Researcher: The target is a CBS domain-containing protein from Alphaproteobacteria, possibly just one domain of it. The site is a mostly helical surface with both hydrophobic and charged residues.

Target sequence: MTVRSLLERKGNFVSVAAPTARVQDIVDQLESDDVAAVVISGDGKEIEGIVSARAIARGLKQFGRDVVDRPVGDLMTREVATCDIGEPLSRVYELMDEHQVRHIPITNGGALCGIINTLAVVKHRLAEIDAEAKALKEYIAGRT

Starting minibinder, 74 residues: MSFWERLEEAARKYPPYVERLERIRERGLEDSPEAYDVAAFIIIKLLIRGIISEARAEDLVDDLFESMMRAARR

Predicted complex (target, then binder):
């Protein structure tokens, strides 16, 4: 199963903001978009970073209360593990494990086109297990 | 007091966040990575809304990361 197939099923929405956006606006965006992470891109295509509430909390220690007024580019994670839309889904969970991250932005030809989180991977795996269980039950019932 | 109890006390004047923390507790999801994401978000919102001081928010952030490190060792 490919990354493309998962995005087609769950949707390709990704919350995006420019690196010049204020941290306060990012906090509001996390809430309004109901996401755990915002991808940082000035042009909506090139991935410059990623930010979460944890990163903002860490920034509070560095900048104090001033963190809320700073541009998000000051505290975003710049080394972002990404995955091409054509890759198998197994590559996403390998990257999540290798980099100890719970969100992988998805690219198509180097351009941002979606994001996959741990929940989406788990939901997909559970759906596969449920489908296999139903197929086995139908097979067993057909034999009797 | 646990980190989760201190956070809930800090949020007590804002019922929607208390309710969110209560649901995490009821489902047995405290100390999950997702719960710590919610906790971080709540701390920052309480600070922005002026419900807690900067000093209190910094203390809660320290508690958050210490609690996360303990949970990861279990």
């Amino acid at each position: 199963m490919t990354v493309r197939s998962l995005l087609e099923r769950k949707g390709n929405f990704v919350s995006v903001a420019a690196p010049t956006a204020r941290v306060q606006d990012i906090v509001d965006q996390l809430e309004s978009d109901d996401v755990a992470a915002v991808v940082i891109s000035g042009d909506g295509k090139e991935i410059e970073g990623i930010v979460s509430a944890r990163a903002i909390a860490r920034g509070l220690k560095q900048f104090g209360r001033d963190v809320v007024d700073r541009p998000v580019g000051d505290l975003m994670t710049r080394e972002v593990a990404t995955c091409d839309i054509g890759e198998p889904l197994s590559r996403v969970y390998e990257l999540m494990d290798e980099h100890q991250v719970r969100h992988i932005p998805i690219t198509n030809g180097g351009a941002l086109c979606g994001i996959i989180n741990t929940l989406a991977v788990v939901k997909h795996r559970l759906a596969e297990i449920d489908a296999e269980a139903k197929a086995l039950k139908e097979y067993i019932a057909g034999r009797t | 007091m646990s980190f989760w109890e201190r956070l809930e006390e800090a949020a007590r004047k804002y019922p929607p966040y208390v309710e969110r923390l209560e649901r995490i507790r009821e489902r047995g999801l405290e100390d999950s990575p997702e719960a710590y994401d919610v906790a971080a978000f709540i701390i920052i919102k309480l600070l922005i809304r002026g419900i807690i001081s900067e000093a209190r928010a910094e203390d809660l952030v320290d508690d958050l990361f210490e609690s996360m490190m303990r949970a990861a060792r279990r």

How do they meet?

Modeller: Binder helices 3 and 4 cover target V27, A53, I56, A57 and L60. Around these lie the target's acidic D28 and E31 and basic R54, K61, R65 and R102. All structures and binding outcomes here are computed predictions, not measurements.

Researcher: Each design is compared with its parent, the best binder so far. What does the substitution Y36N do?

Modeller: It is expected to reduce affinity sharply. Both side chains, on helix 3, only graze target R54, and binder F65 even gains contact with target A57, so the contacts don't explain the loss.

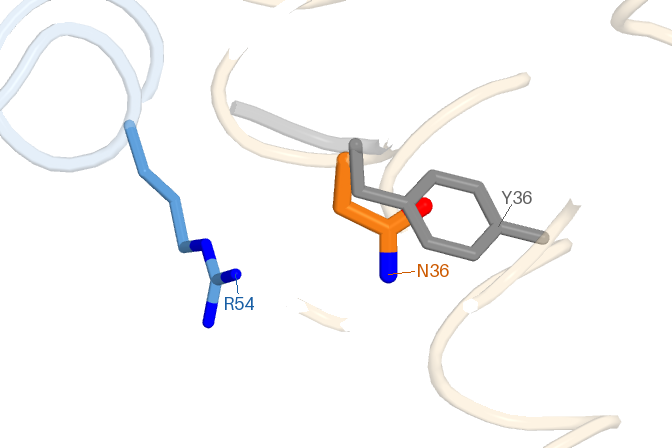
Y36N near target R54, with the old side chain gray, the new one orange and target residues blue. Throughout, dashed lines are the polar contacts of just the one model drawn; some don't hold up in repeat predictions, and the text doesn't count them.

Researcher: And I44M, on the same helix?

Modeller: A large reduction in affinity is predicted. Isoleucine sits against target V27, I56 and A57, whereas methionine meets target K123 and L126, outside the site. That suggests a shifted binder, and its D37 also loses a salt bridge to target R102.

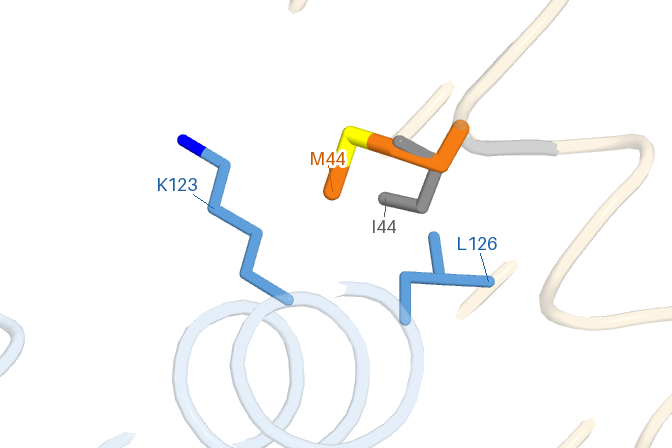
I44M near target K123 and L126, with the old binder laid onto the new pose.

Researcher: What about its neighbour, K45M?

Modeller: This is expected to reduce affinity. Methionine keeps lysine's contact with target V27 but cannot form its salt bridges to target D28 and E31, so the charge probably matters.

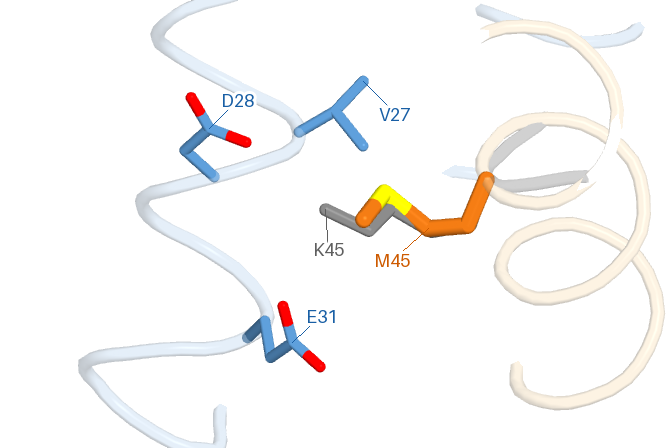
K45M beside target V27, D28 and E31.

Researcher: Suppose A40Y comes with I48M?

Modeller: Predicted affinity falls steeply. In the parent, A40 rests against target A53 and R54, and I48 against target Q24, V27 and V68. The variant cannot be placed reliably. Tyrosine may be too bulky, but this design doesn't separate the substitutions.

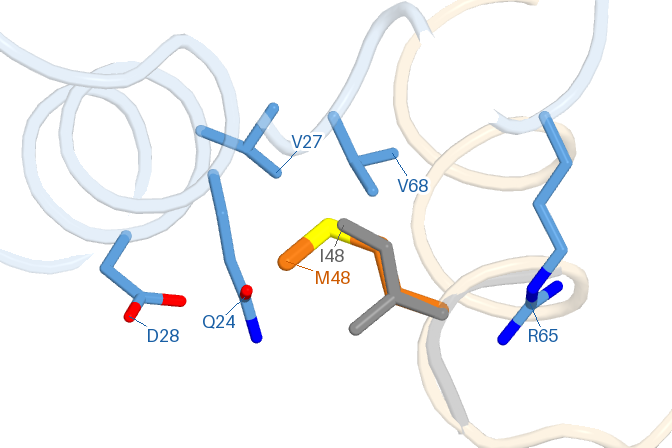
I48M near target Q24, V27 and V68, with the variant laid onto the parent's pose.

Researcher: And A40Y with I44M?

Modeller: This pair is also expected to reduce affinity greatly. Both positions normally face the target's A53 to A57 stretch, but the new binding arrangement is uncertain. I44M is unfavorable alone in this parent, so tyrosine's share is unclear.

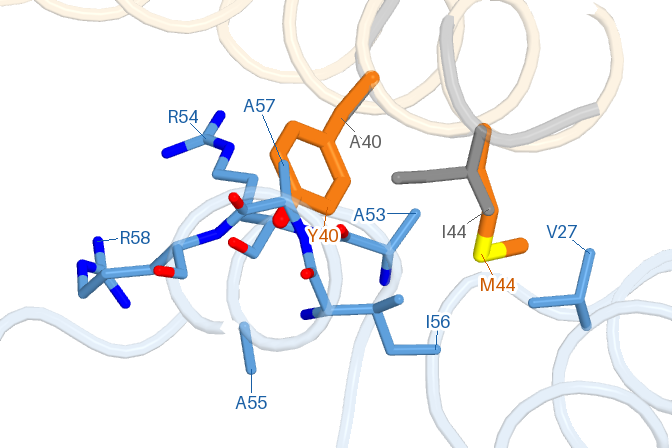
I44M and A40Y near target V27, A53, R54 and A57, laid onto the parent's pose.

Researcher: How does F41E with L47I fare?

Modeller: Affinity is predicted to be much lower. The parent's F41 lies against target V27 and E31, while L47 contacts target L60 and R65. No dependable pose emerges for the variant. Glutamate might repel target E31, or isoleucine's branching might fit poorly.

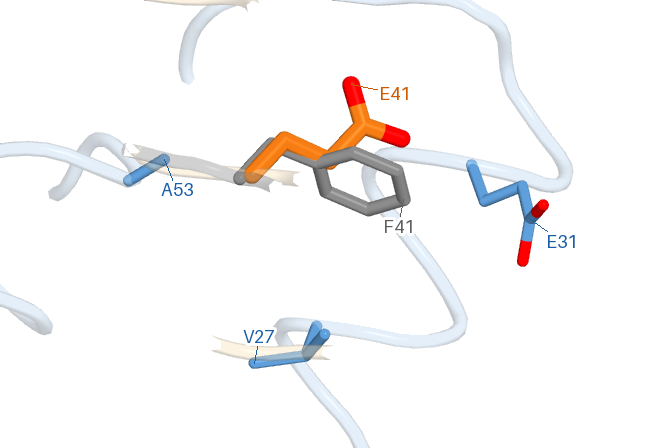
F41E near target V27, E31 and A53, laid onto the parent's pose.

Researcher: What happens with Y17K, on helix 2?

Modeller: It is expected to reduce affinity substantially. Lysine, like tyrosine, only brushes target E31, despite their opposite charges. The contacts leave this result unexplained.

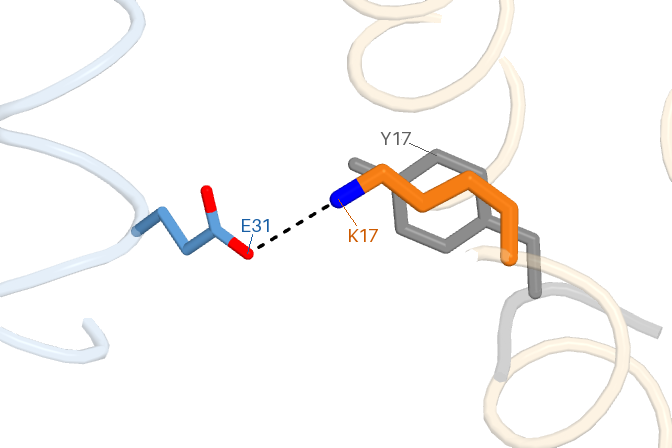
Y17K beside target E31.

Researcher: And P33G with D62E?

Modeller: Together they reduce predicted affinity. Glycine keeps the backbone hydrogen bond to target R54 but loses proline's packing against target R102. On helix 4, the longer glutamate gives up aspartate's salt bridge to target K61. Either loss could contribute.

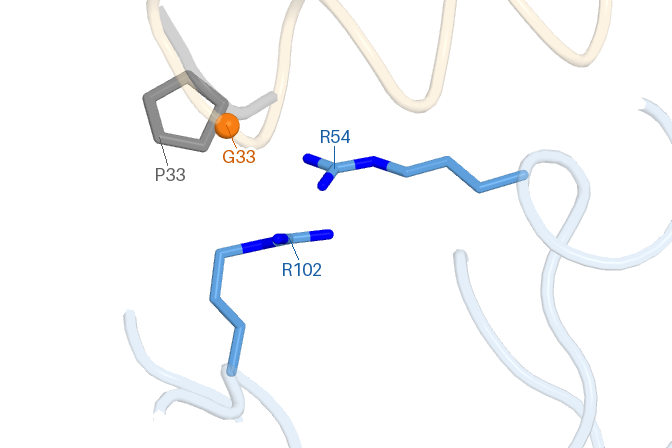
P33G near target R54 and R102.

Researcher: What about E58I, on helix 4?

Modeller: It is expected to enhance affinity, and this design becomes the parent. Both side chains contact target L60, but hydrophobic isoleucine is plausibly a better partner for leucine than charged glutamate. Binder E34 also gains a salt bridge to target R102.

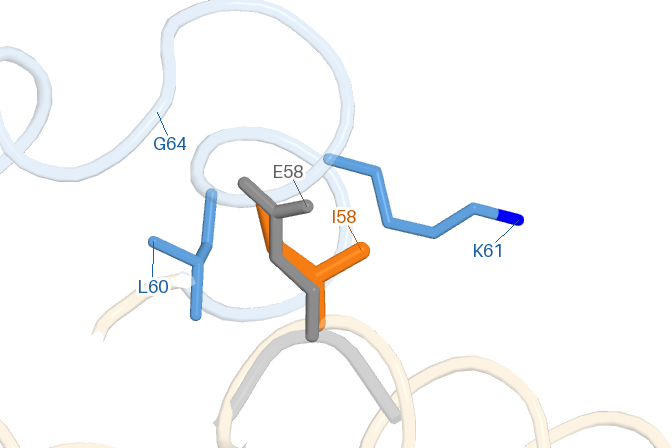
E58I beside target L60, K61 and G64.

Researcher: And D37L, on helix 3?

Modeller: The prediction is a large drop in affinity. Leucine touches target R54 but forfeits aspartate's salt bridges to it and to target R102. Binder P33, A40 and I58 lose interactions too, suggesting that the aspartate helps seat the wider interface.

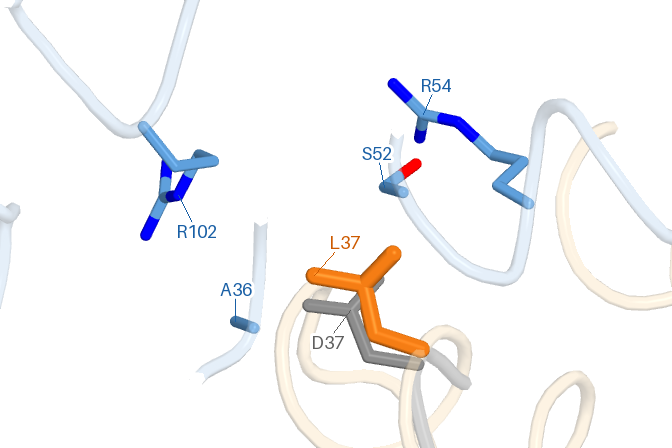
D37L near target A36, R54 and R102.

Researcher: What does E34A with I44V do?

Modeller: Affinity is expected to stay about the same, so the parent stands. Alanine loses the bridge to target R102, while valine keeps target V27 and I56 and trades A53 for A57. That bridge seems dispensable, unless the two effects cancel.

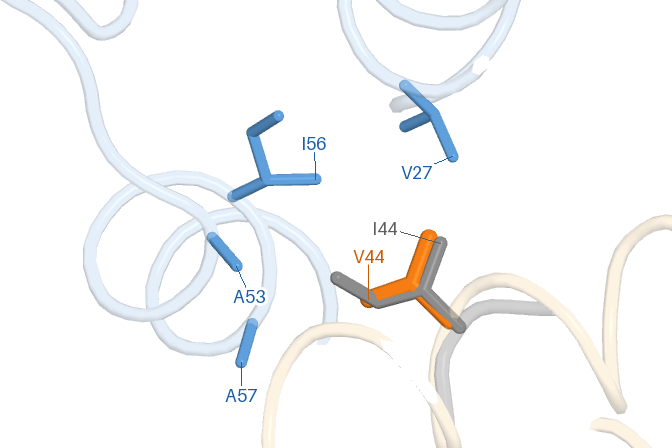
I44V among target V27, A53, I56 and A57.

Researcher: And A40K with M68E?

Modeller: They are expected to reduce affinity strongly. On helix 4, glutamate replaces methionine's packing against target R54 with a salt bridge. Lysine keeps alanine's contacts but brings positive charge close to that same arginine. Repulsion may explain why binder P33 and D37 lose their bonds to it.

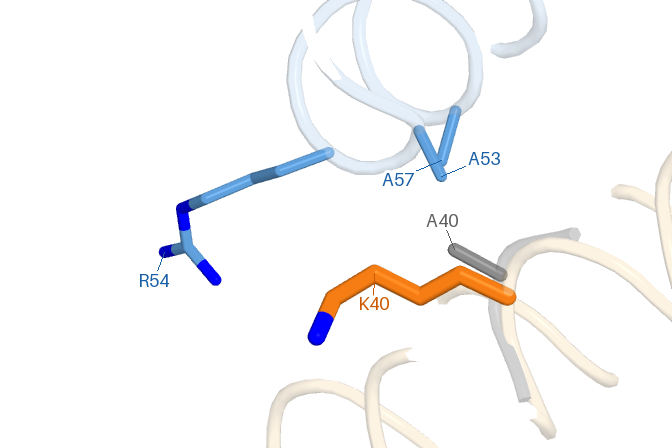
A40K beside target A53, R54 and A57.

Researcher: How about E54R with I58V, both on helix 4?

Modeller: Modelled affinity is greatly reduced. Binder E54 lies against target G64 and R65 and hydrogen-bonds to the latter's backbone, whereas arginine retains only the G64 contact. The shorter valine no longer steadily reaches target L60.

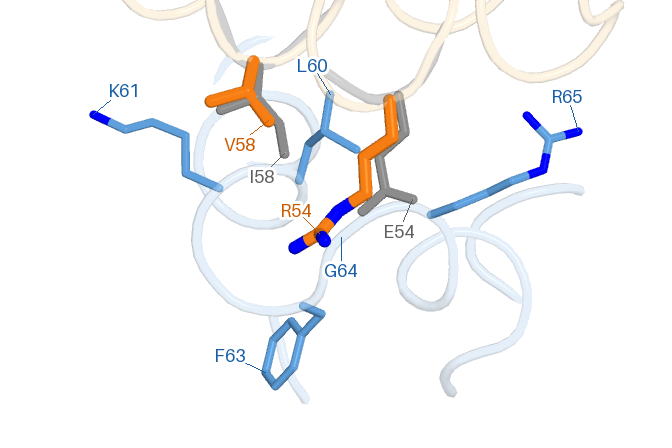
E54R and I58V near target L60, G64 and R65.

Researcher: And E54R alone?

Modeller: It too is expected to reduce affinity sharply, even with I58 intact. Arginine touches target R65 but loses the backbone hydrogen bond, and binder E34 loses its bridge to target R102. This spot probably needs a hydrogen-bond acceptor, which glutamate supplies.

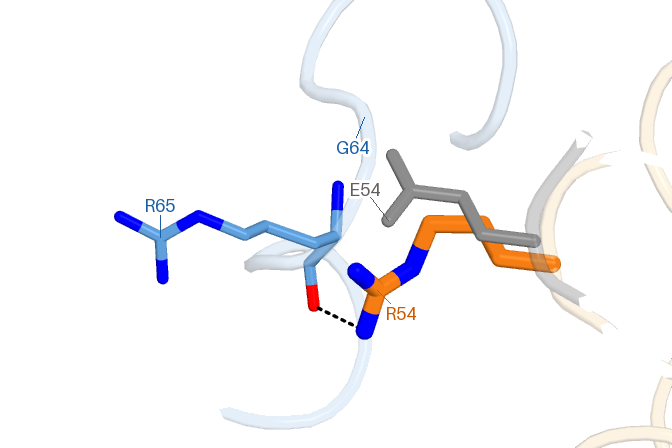
E54R beside target G64 and R65.

Researcher: What about I44L with M68E?

Modeller: The pair is expected to enhance affinity, and both join I58 in the parent. Leucine keeps isoleucine's contacts with target V27, A53 and I56, while glutamate turns a packing contact with target R54 into a salt bridge. Either or both could supply the gain.

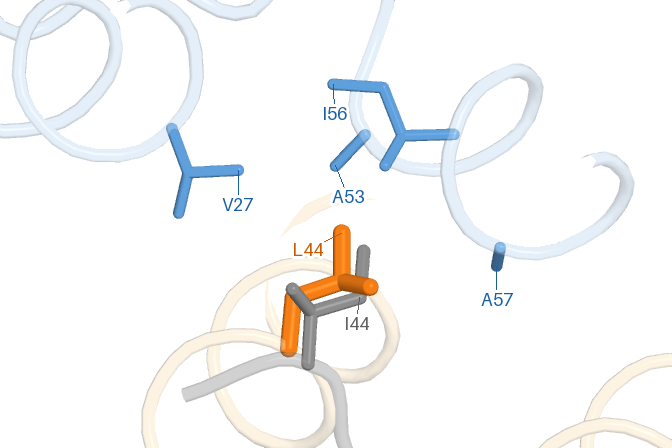
I44L among target V27, A53, I56 and A57.

Researcher: And F41T with L44M?

Modeller: Predicted affinity is essentially unchanged, and neither is kept. Threonine retains target E31 but loses V27; methionine holds target V27 and I56 and swaps A53 for L60. New contacts, including a salt bridge from binder R20 to target D34, may compensate. Methionine's effect here apparently depends on its surroundings.

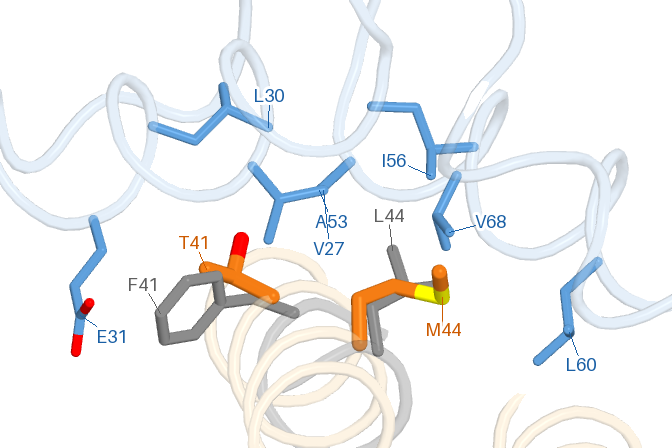
L44M and F41T near target V27, E31, I56 and L60.

Researcher: What does Y17R do?

Modeller: It is expected to reduce affinity. In this parent, tyrosine hydrogen-bonds to target E31, and arginine forms a salt bridge instead, which doesn't explain the loss. Since lysine also fares badly, the aromatic ring may matter.

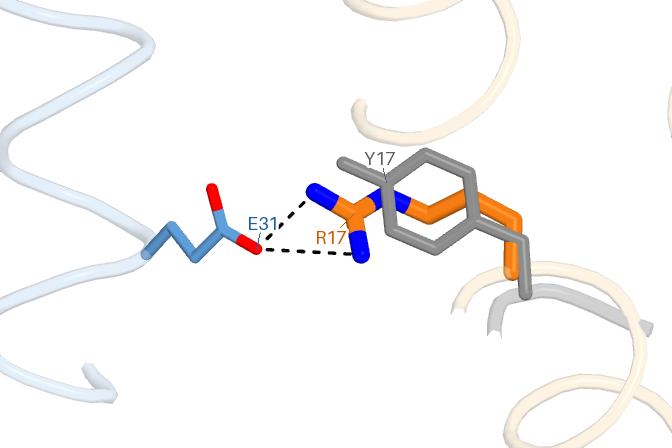
Y17R beside target E31.

Researcher: And I48M by itself?

Modeller: Little change in affinity is expected, so I48 stays. Methionine keeps target Q24 and V27 but loses V68. This tolerance points toward A40Y as the problem in their earlier pairing, although the parent differs.

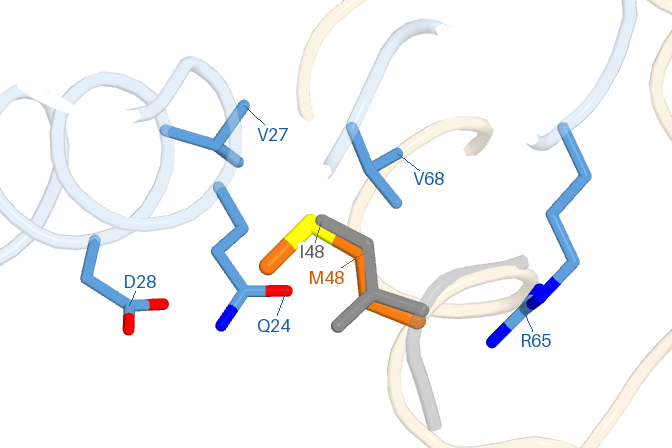
I48M near target Q24, V27 and V68.

Researcher: Which design is best overall?

Modeller: The one carrying I44L, E58I and M68E. Its interface is confidently modelled, and its predicted affinity exceeds the starting design's.

Final sequence: MSFWERLEEAARKYPPYVERLERIRERGLEDSPEAYDVAAFIILKLLIRGIISEARAIDLVDDLFESEMRAARR

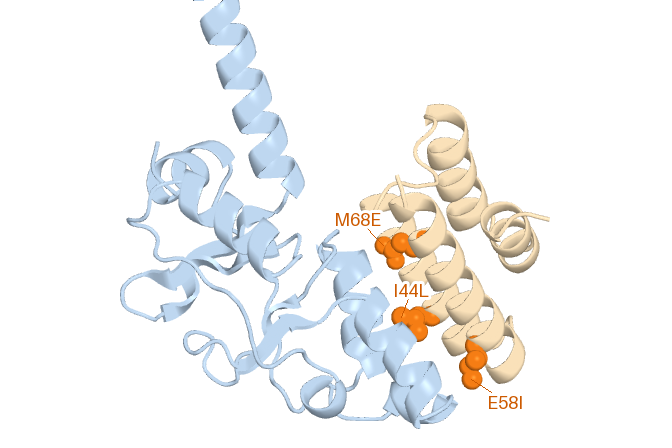
The final complex, with the target pale blue, the binder pale orange and the I44L, E58I and M68E side chains as orange spheres.

Researcher: So what does this target want from a binder?

Modeller: The predictions favor a hydrophobic centre: an aliphatic side chain such as leucine at binder position 44, against target V27 and I56, and isoleucine at 58, against target L60. Binder F41, L47 and I48 extend that packing, with methionine tolerated at 48.

Around it, they favor matched polar partners: binder D37 near target R102, binder K45 by target D28 and E31, and binder E54 at the backbone of target R65. Binder E68, facing target R54, is favored together with L44.

They also favor keeping the binder's tyrosines at 17 and 36 and probably a small residue at 40. They argue against making 37 or 45 hydrophobic, or placing positive charge at 17, 54 and probably 40.